Nanobody variants against a DNA ligase BRCT domain

The starting design is a 118-residue nanobody that sits against helices and neighbouring loops of the BRCT domain of DNA ligase from Nitratidesulfovibrio vulgaris. Every structure and binding outcome described here is computed, and none is measured.

Target sequence: AIVLPLQGLKVLFTGSLTRVGRTEAEDMARAAGANIASSVTKSLDLLVVGGKPGSKLEKARKLGIRVMEEADFFAMLASGVASVDASEAV

Starting nanobody: QVQLVESGGGLVQPGGSLRLSCAASGFTIDKYLMTWVRQAPGKGPEWIAVIYPNGPEDRTDSTKGRFTISRDNAKNTLYLQMTSLKPEDTALYYCAKIDFGYVYRYYRGPGTQVTVSS

In silico complex, binder last:
């Protein structure tokens, strides 16, 4: 069975995204198994930041929430789960 | 059905260049994230570069700008231009399609071997 790269994770996007639009990024995250959060709380698993991330980044850091830049987020989706990759390309 | 077939690998001396090709069929490459990944013996996969549907590119810092991803939509083919090759670049290189439709899906080809040795 394929384990989705963001299965069960709560993800929030903040700041200005430049690779894809916000709605598209959220849809990609959902397709990868994530739930999209509405705010930064202690239960948030990942904050993905674009340009000028504002107060949500500060709050995430105070709560110890993992922070990832937009490009790194998409690189992760493009690479690390290729190890699920042991499942054949079908 | 989705198929990806890489080519262009081979034996090359340090400092050399290669252009890898990935011929895609069963889908249109400019509608998906397309990526190159390499895997050296005994190591896990290492992401190299991605090209987004609307054209932007990101690439790993580890190759220090020596590798460039591109595509030719008319030929439905993805490329990796590799320059200043080093022995550490020796690996199986494969392309992949990332589908974010209803459920995330990852499709890769069988890869093409690149060997950099004097």
């Amino acid at each position: 069975a394929i384990v989705l790269p963001l299965q069960g994770l709560k993800v929030l996007f903040t700041g200005s995204l430049t690779r894809v639009g916000r709605t598209e990024a959220e849809d990609m995250a959902r397709a990868a198994g994530a739930n999209i959060a509405s705010s930064v709380t202690k239960s948030l698993d990942l904050l993905v930041v674009g340009g000028k991330p504002g107060s949500k980044l500060e709050k995430a850091r105070k709560l110890g929430i993992r922070v990832m830049e937009e490009a790194d987020f998409f690189a992760m989706l493009a690479s690390g789960v290729a190890s699920v990759d042991a499942s054949e390309a079908v | 059905q989705v198929q990806l077939v890489e080519s262009g690998g081979g034996l090359v001396q340090p400092g050399g260049s290669l252009r890898l090709s990935c011929a895609a069929s069963g889908f249109t490459i400019d509608k998906y994230l397309m990526t190159w990944v390499r895997q050296a013996p005994g190591k896990g996969p290492e992401w190299i570069a991605v090209i987004y549907p609307n054209g932007p590119e990101d690439r790993t810092d580890s190759t220090k700008g020596r590798f460039t991803i591109s595509r030719d939509n008319a030929k439905n083919t993805l490329y990796l231009q590799m320059t200043s090759l080093k022995p550490e670049d020796t690996a199986l290189y494969y392309c992949a399609k990332i589908d974010f439709g209803y459920v995330y899906r990852y499709y890769r080809g069988p890869g093409t071997q690149v060997t950099v040795s004097s």

Numbering runs sequentially along each chain and follows no antibody scheme. The binder's T35, W47, V50 and I98 gather around target A78. In CDR2, Y52 lies against target R19 and F74, while N54 hydrogen-bonds to that arginine's backbone and D58 forms a salt bridge with its side chain. In CDR3, F100 rests on target M28, A31 and L77, and Y104 meets target L4, P5 and A32.

Each mutant is made from the best design so far, called the template, and compared with it.

Problem: Is the variant with D58Y and Y107I going to bind the target worse?

Solution: Yes, it is predicted to bind worse, so the starting design remains the template. Binder D58 pairs with target R19, and Y107 in CDR3 touches target V90. The mutant cannot be placed reliably. Losing the charge pair is a plausible cause, but the two changes are not separated.

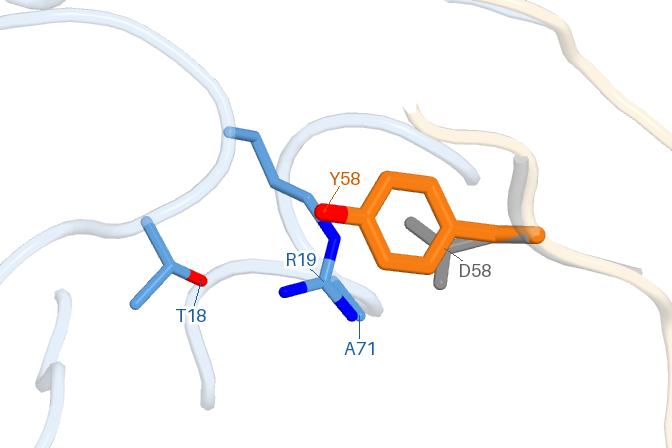
D58Y near target T18, R19 and A71, with the mutant laid onto the template's pose, the old side chain gray, the new one orange and target residues blue. These views use one predicted model apiece and draw its polar contacts as dashes; only those that persist from model to model count as bonds in the text.

Problem: Summarise the binding consequence of D58Q with F100Y.

Solution: Predicted binding is reduced, and the template stays. Glutamine removes the charge facing target R19, while tyrosine adds a hydroxyl to the ring that lies on nonpolar target M28, A31 and L77. Either could be costly, and there is no dependable pose to distinguish them.

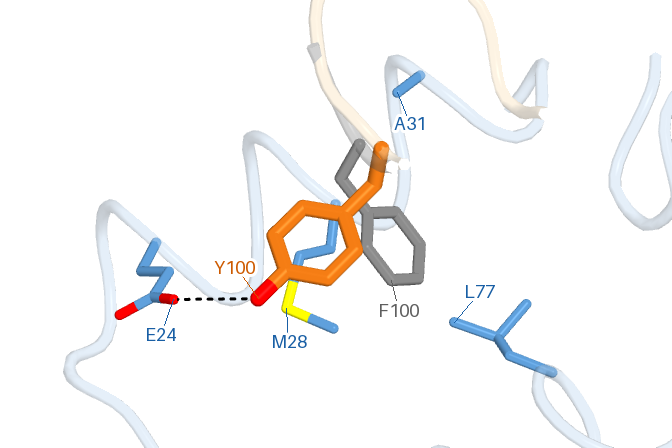
F100Y with target E24, M28, A31 and L77.

Problem: Does P56L compromise recognition of the target?

Solution: No, predicted recognition improves, and this mutant becomes the template. Proline at this CDR2 position makes no lasting contact, whereas leucine reaches target T18. The binder shifts, with L33 meeting target F74 and N54 gaining a hydrogen bond to the backbone of target T18. A longer side chain and a less constrained backbone may help CDR2 settle against this target loop.

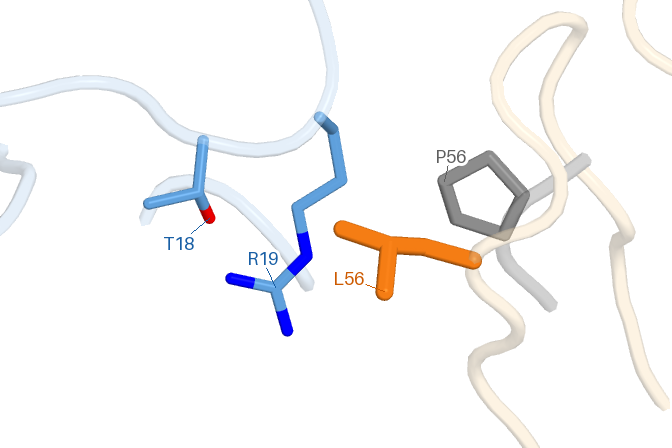
P56L with target T18 and R19.

Problem: Can you tell how binding shifts, if at all, with I98V and Y102R?

Solution: It shifts upward in the prediction, and both CDR3 changes are carried forward. Valine keeps isoleucine's contact with target A78, and binder V50 regains contact with that alanine. Position 102 only grazes target A31 before and after. The smaller valine may let the target helix sit more snugly.

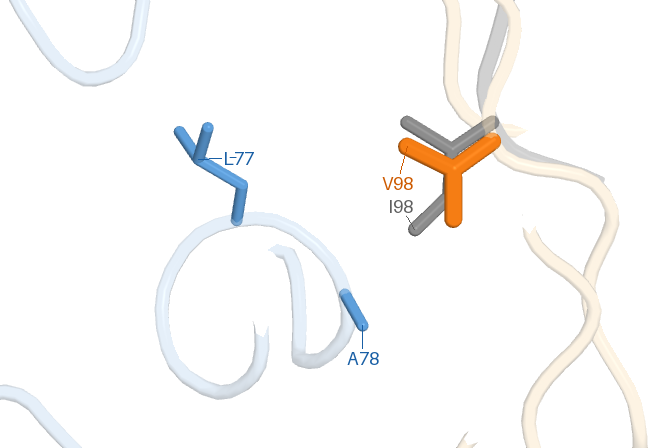
I98V with target L77 and A78.

Problem: Is the mutant with V50A and Y52S going to bind the target worse?

Solution: Yes, far worse by prediction, so the template is kept. Binder V50 touches target A78, and Y52 spans target R19 and F74. With both shortened, no reliable pose emerges. The pair probably removes too much of the surface that CDR2 offers the target.

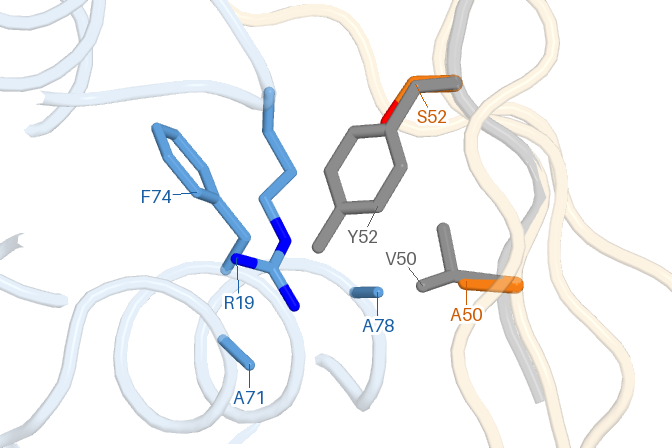
Y52S and V50A laid onto the template's pose, with target R19, A71, F74 and A78.

Problem: Sum up what L33I and V103L mean for binding.

Solution: Computed binding is reduced, and neither change is kept. Position 33 in CDR1 trades target M28 and F74 for A78, while position 103 leaves target L4 and only brushes A31. Binder W47 and V50 lose contact with target A78, although new contacts form on target A75 and S79. Even similar hydrophobic side chains seem able to disturb the fit through their shape.

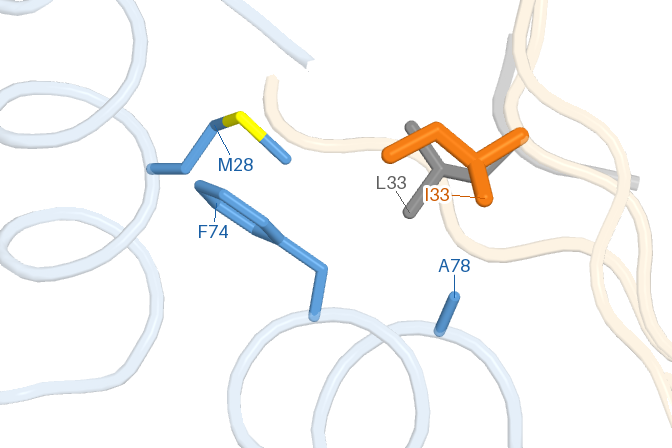
L33I with target M28, F74 and A78.

Problem: Does Y104F compromise recognition of the target?

Solution: Yes, modelled recognition is compromised, and the template stands. Phenylalanine keeps the contacts with target P5 and A32 and the backbone hydrogen bond with target A31. Lacking the hydroxyl, it loses the bond to the backbone of target L77, along with packing against target L4 and L77. The pose moves, suggesting that the hydroxyl helps anchor CDR3.

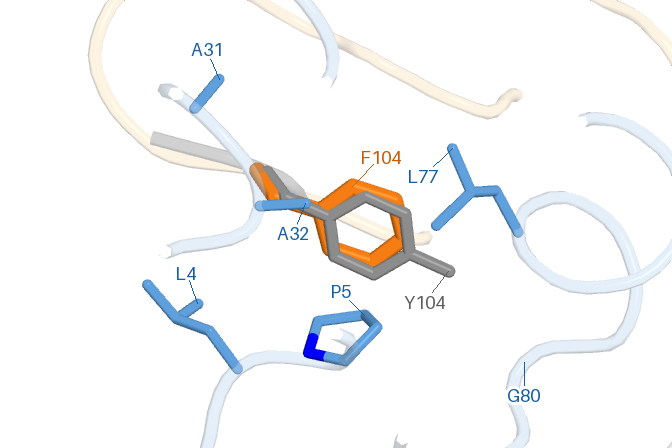
Y104F with target L4, P5, A31, A32, L77 and G80.

Problem: How does binding shift, if at all, with R102Y?

Solution: It shows no real shift in the prediction, so the template keeps R102. Both side chains merely skim target A31. Because this reversal makes little difference, I98V is the likely source of the earlier paired gain.

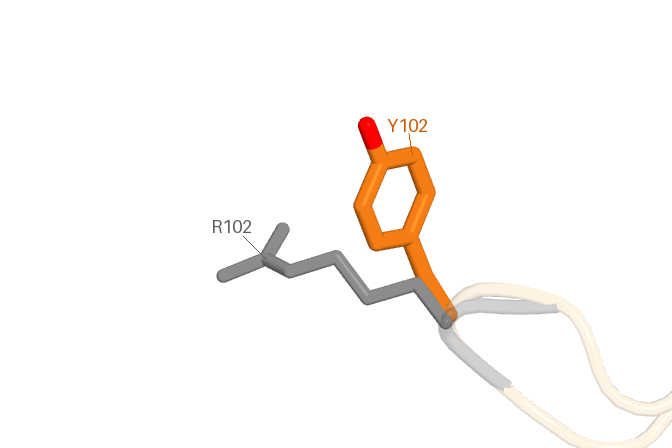
R102Y, with no target residue near enough to be drawn.

Problem: Is the mutant with G101S and Y106F going to bind the target worse?

Solution: No, it is predicted to bind better and becomes the template. In CDR3, position 101 gives up a faint contact with target A31. F106 stays against target S79 and G80 but loses tyrosine's packing and backbone hydrogen bond at target A78. Binder T35 now bonds to that backbone, while L33 leaves target F74. The exchange of hydrogen-bond partners may help, though neither change is tested alone.

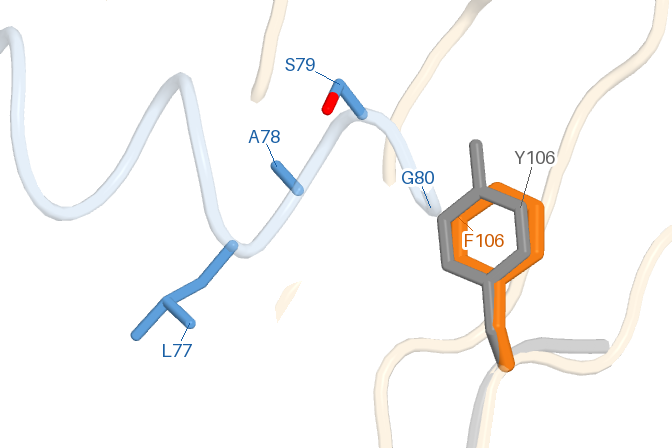
Y106F with target L77, A78, S79 and G80.

Problem: Summarise the binding consequence of L56W.

Solution: Predicted binding is essentially unaltered, and leucine stays. Tryptophan keeps the contact with target T18 and adds target R19. The extra contact brings no clear benefit, so reaching the threonine may be enough here.

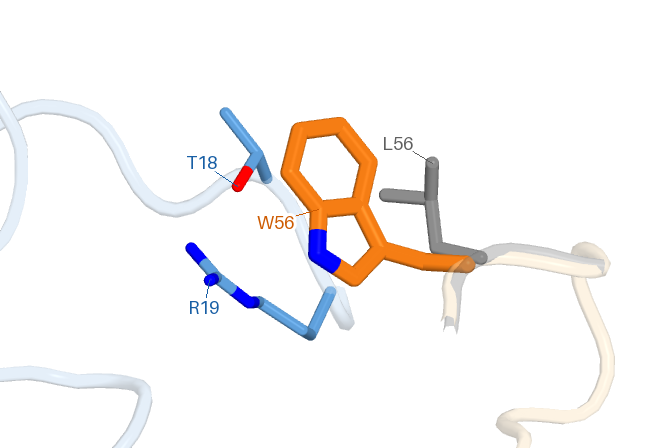
L56W with target T18 and R19.

Problem: Do F100I and R102V compromise recognition of the target?

Solution: Yes, predicted recognition is badly compromised, and the template is unchanged. F100 covers target M28, A31 and L77, but isoleucine reaches only the methionine. Binder L33, P45 and N54 also lose contacts. Position 102 remains marginal beside target A31, which makes the missing ring the likelier cause.

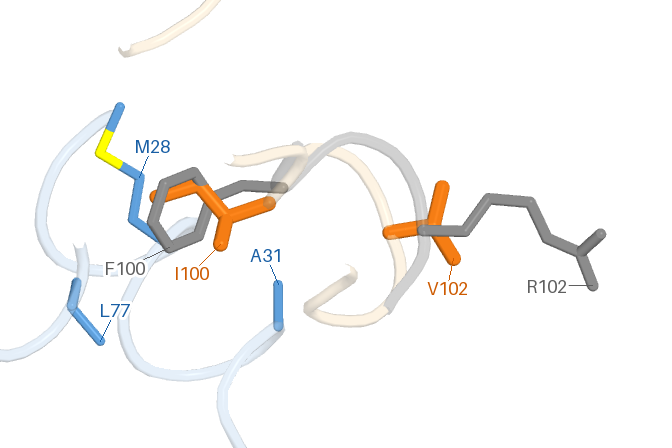
F100I and R102V with target M28, A31 and L77.

Problem: Could you say how binding shifts, if at all, with Y104L?

Solution: It shifts sharply downward in the model, so tyrosine stays. Leucine retains target P5 and A32 and the backbone bond with target A31, but loses both packing and hydrogen bonding at target L77. The binder moves, and T35 loses its bond to target A78. Leucine's penalty is larger than phenylalanine's was, suggesting that the ring matters as well as the hydroxyl.

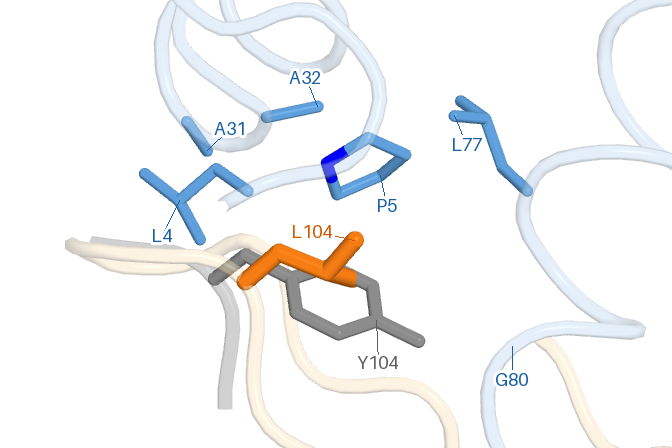
Y104L with target L4, P5, A31, A32, L77 and G80.

Problem: Is the mutant with L56P and V98T going to bind the target worse?

Solution: Yes, it is expected to bind worse and is set aside. Proline gives up target T18 and only grazes target R19. Threonine still touches target A78, but brings a polar group to a nonpolar contact, and binder W47 loses target A78 and S79. Undoing the helpful P56L probably contributes, while threonine's share is unknown.

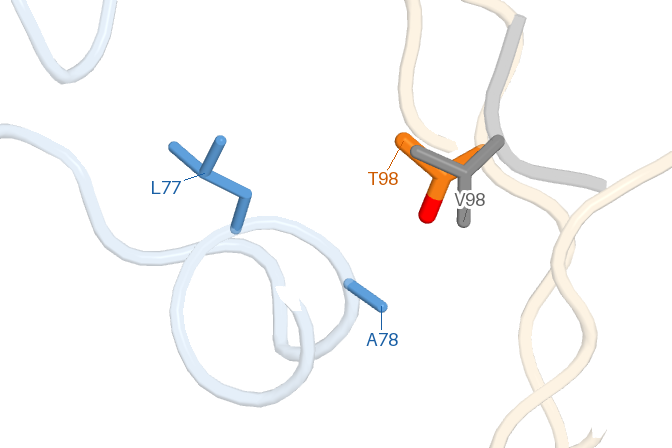
V98T with target L77 and A78.

Problem: Sum up the effect of Y52I and F106Y on binding.

Solution: Predicted binding is greatly reduced, and the template holds. Y52I removes the ring lying on target R19 and F74, and F106Y restores a hydroxyl near target S79 and G80. The mutant has no trustworthy pose. Earlier templates accommodate Y106, so suspicion falls mainly on position 52.

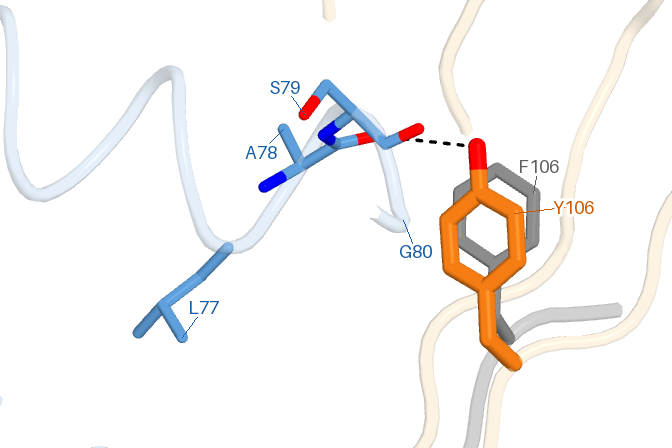
F106Y with target L77, A78, S79 and G80.

Problem: Does F100I alone compromise recognition of the target?

Solution: Yes, computed recognition is severely compromised, and F100 stays. Isoleucine touches target M28 and A31 but misses L77, and binder P45 loses target V81. This change is thus sufficient for a large loss without R102V, probably because a short, branched side chain cannot bridge these helical residues as the ring does.

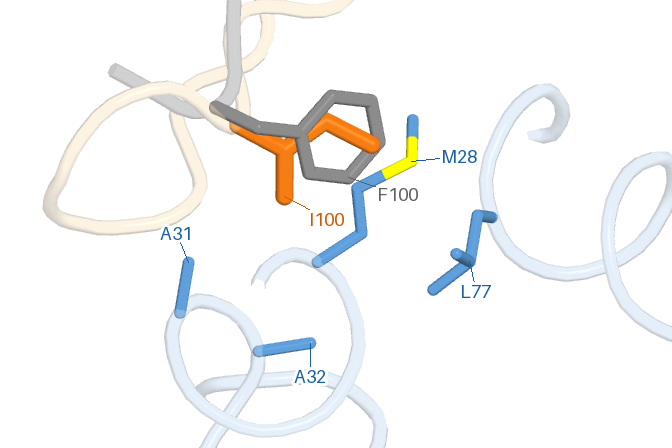
F100I with target M28, A31, A32 and L77.

Problem: Can you tell how binding shifts, if at all, with V98F?

Solution: It shifts far downward in the prediction, so valine is kept. Phenylalanine adds target L77 to the existing contact with target A78, but the pose moves. Binder V50 loses target A78, F100 loses target A31, and V103 loses target L4, which Y104 picks up. The ring seems too bulky for this site, gaining contact at its neighbours' expense.

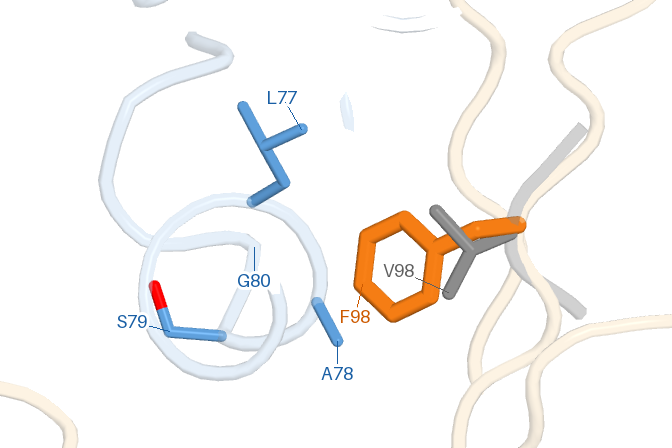
V98F with target L77, A78, S79 and G80.

Problem: Is the mutant with F100W and F106L going to bind the target worse?

Solution: Yes, worse in the model, and the template stays. Tryptophan keeps target M28 and hydrogen-bonds to target E24, but leaves target A31 and L77. Leucine only skims target S79 and G80, where F106 rests, and binder T35 loses its bond to target A78. The new hydrogen bond apparently does not repay these combined losses.

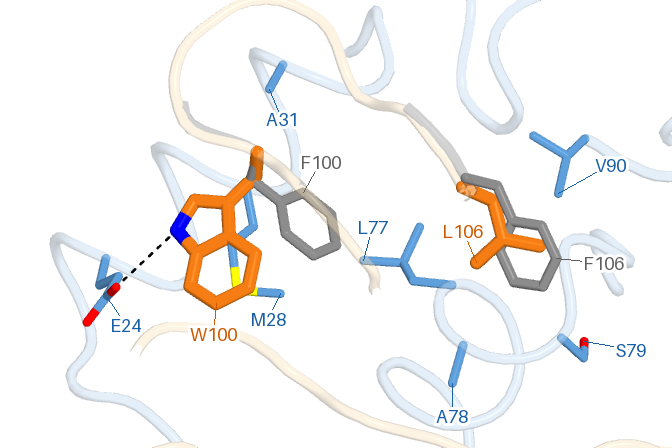
F106L and F100W with target E24, M28, A31, L77, A78, S79 and V90.

Problem: Summarise the binding consequence of Y52Q with V103M.

Solution: Predicted binding is greatly reduced, and neither change is adopted. In the template, Y52 lies on target R19 and F74, and V103 touches target L4. The mutant cannot be positioned with confidence. Every mutant lacking Y52 behaves this way, which suggests that its ring matters, although each carries a second change.

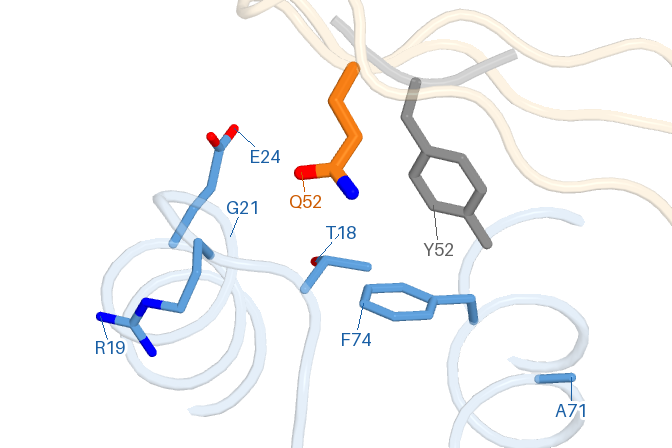
Y52Q with target T18, R19, G21, E24, A71 and F74.

The best design overall carries P56L, I98V, G101S, Y102R and Y106F. It is predicted to bind far better than the starting design, and its interface is modelled with confidence.

Final nanobody: QVQLVESGGGLVQPGGSLRLSCAASGFTIDKYLMTWVRQAPGKGPEWIAVIYPNGLEDRTDSTKGRFTISRDNAKNTLYLQMTSLKPEDTALYYCAKVDFSRVYRFYRGPGTQVTVSS

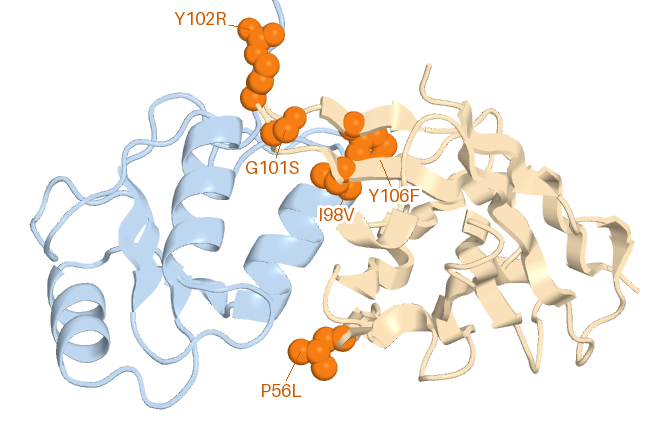
The whole final complex, with the target pale blue, the binder pale orange and side chains that differ from the start as orange spheres.

For this target, the predictions favor a close fit around its A78, supplied by binder T35, W47, V50 and a small hydrophobic residue, valine, at 98. They favor phenylalanine at binder position 100 to span target M28, A31 and L77, and tyrosine at 104 to combine ring packing with a hydrogen bond to the backbone of target L77.

At the target's T18 and R19 loop, leucine or tryptophan serves at binder position 56. Evidence from paired changes also favors keeping the binder's aromatic Y52 and acidic D58 there, and placing F106 beside target S79 and G80. Binder position 102 accepts either arginine or tyrosine.

The predictions argue against a bulky ring at binder position 98, proline at 56, and aliphatic replacements for the rings at 100 and 104. They also warn against gaining a new contact by displacing the ones around it.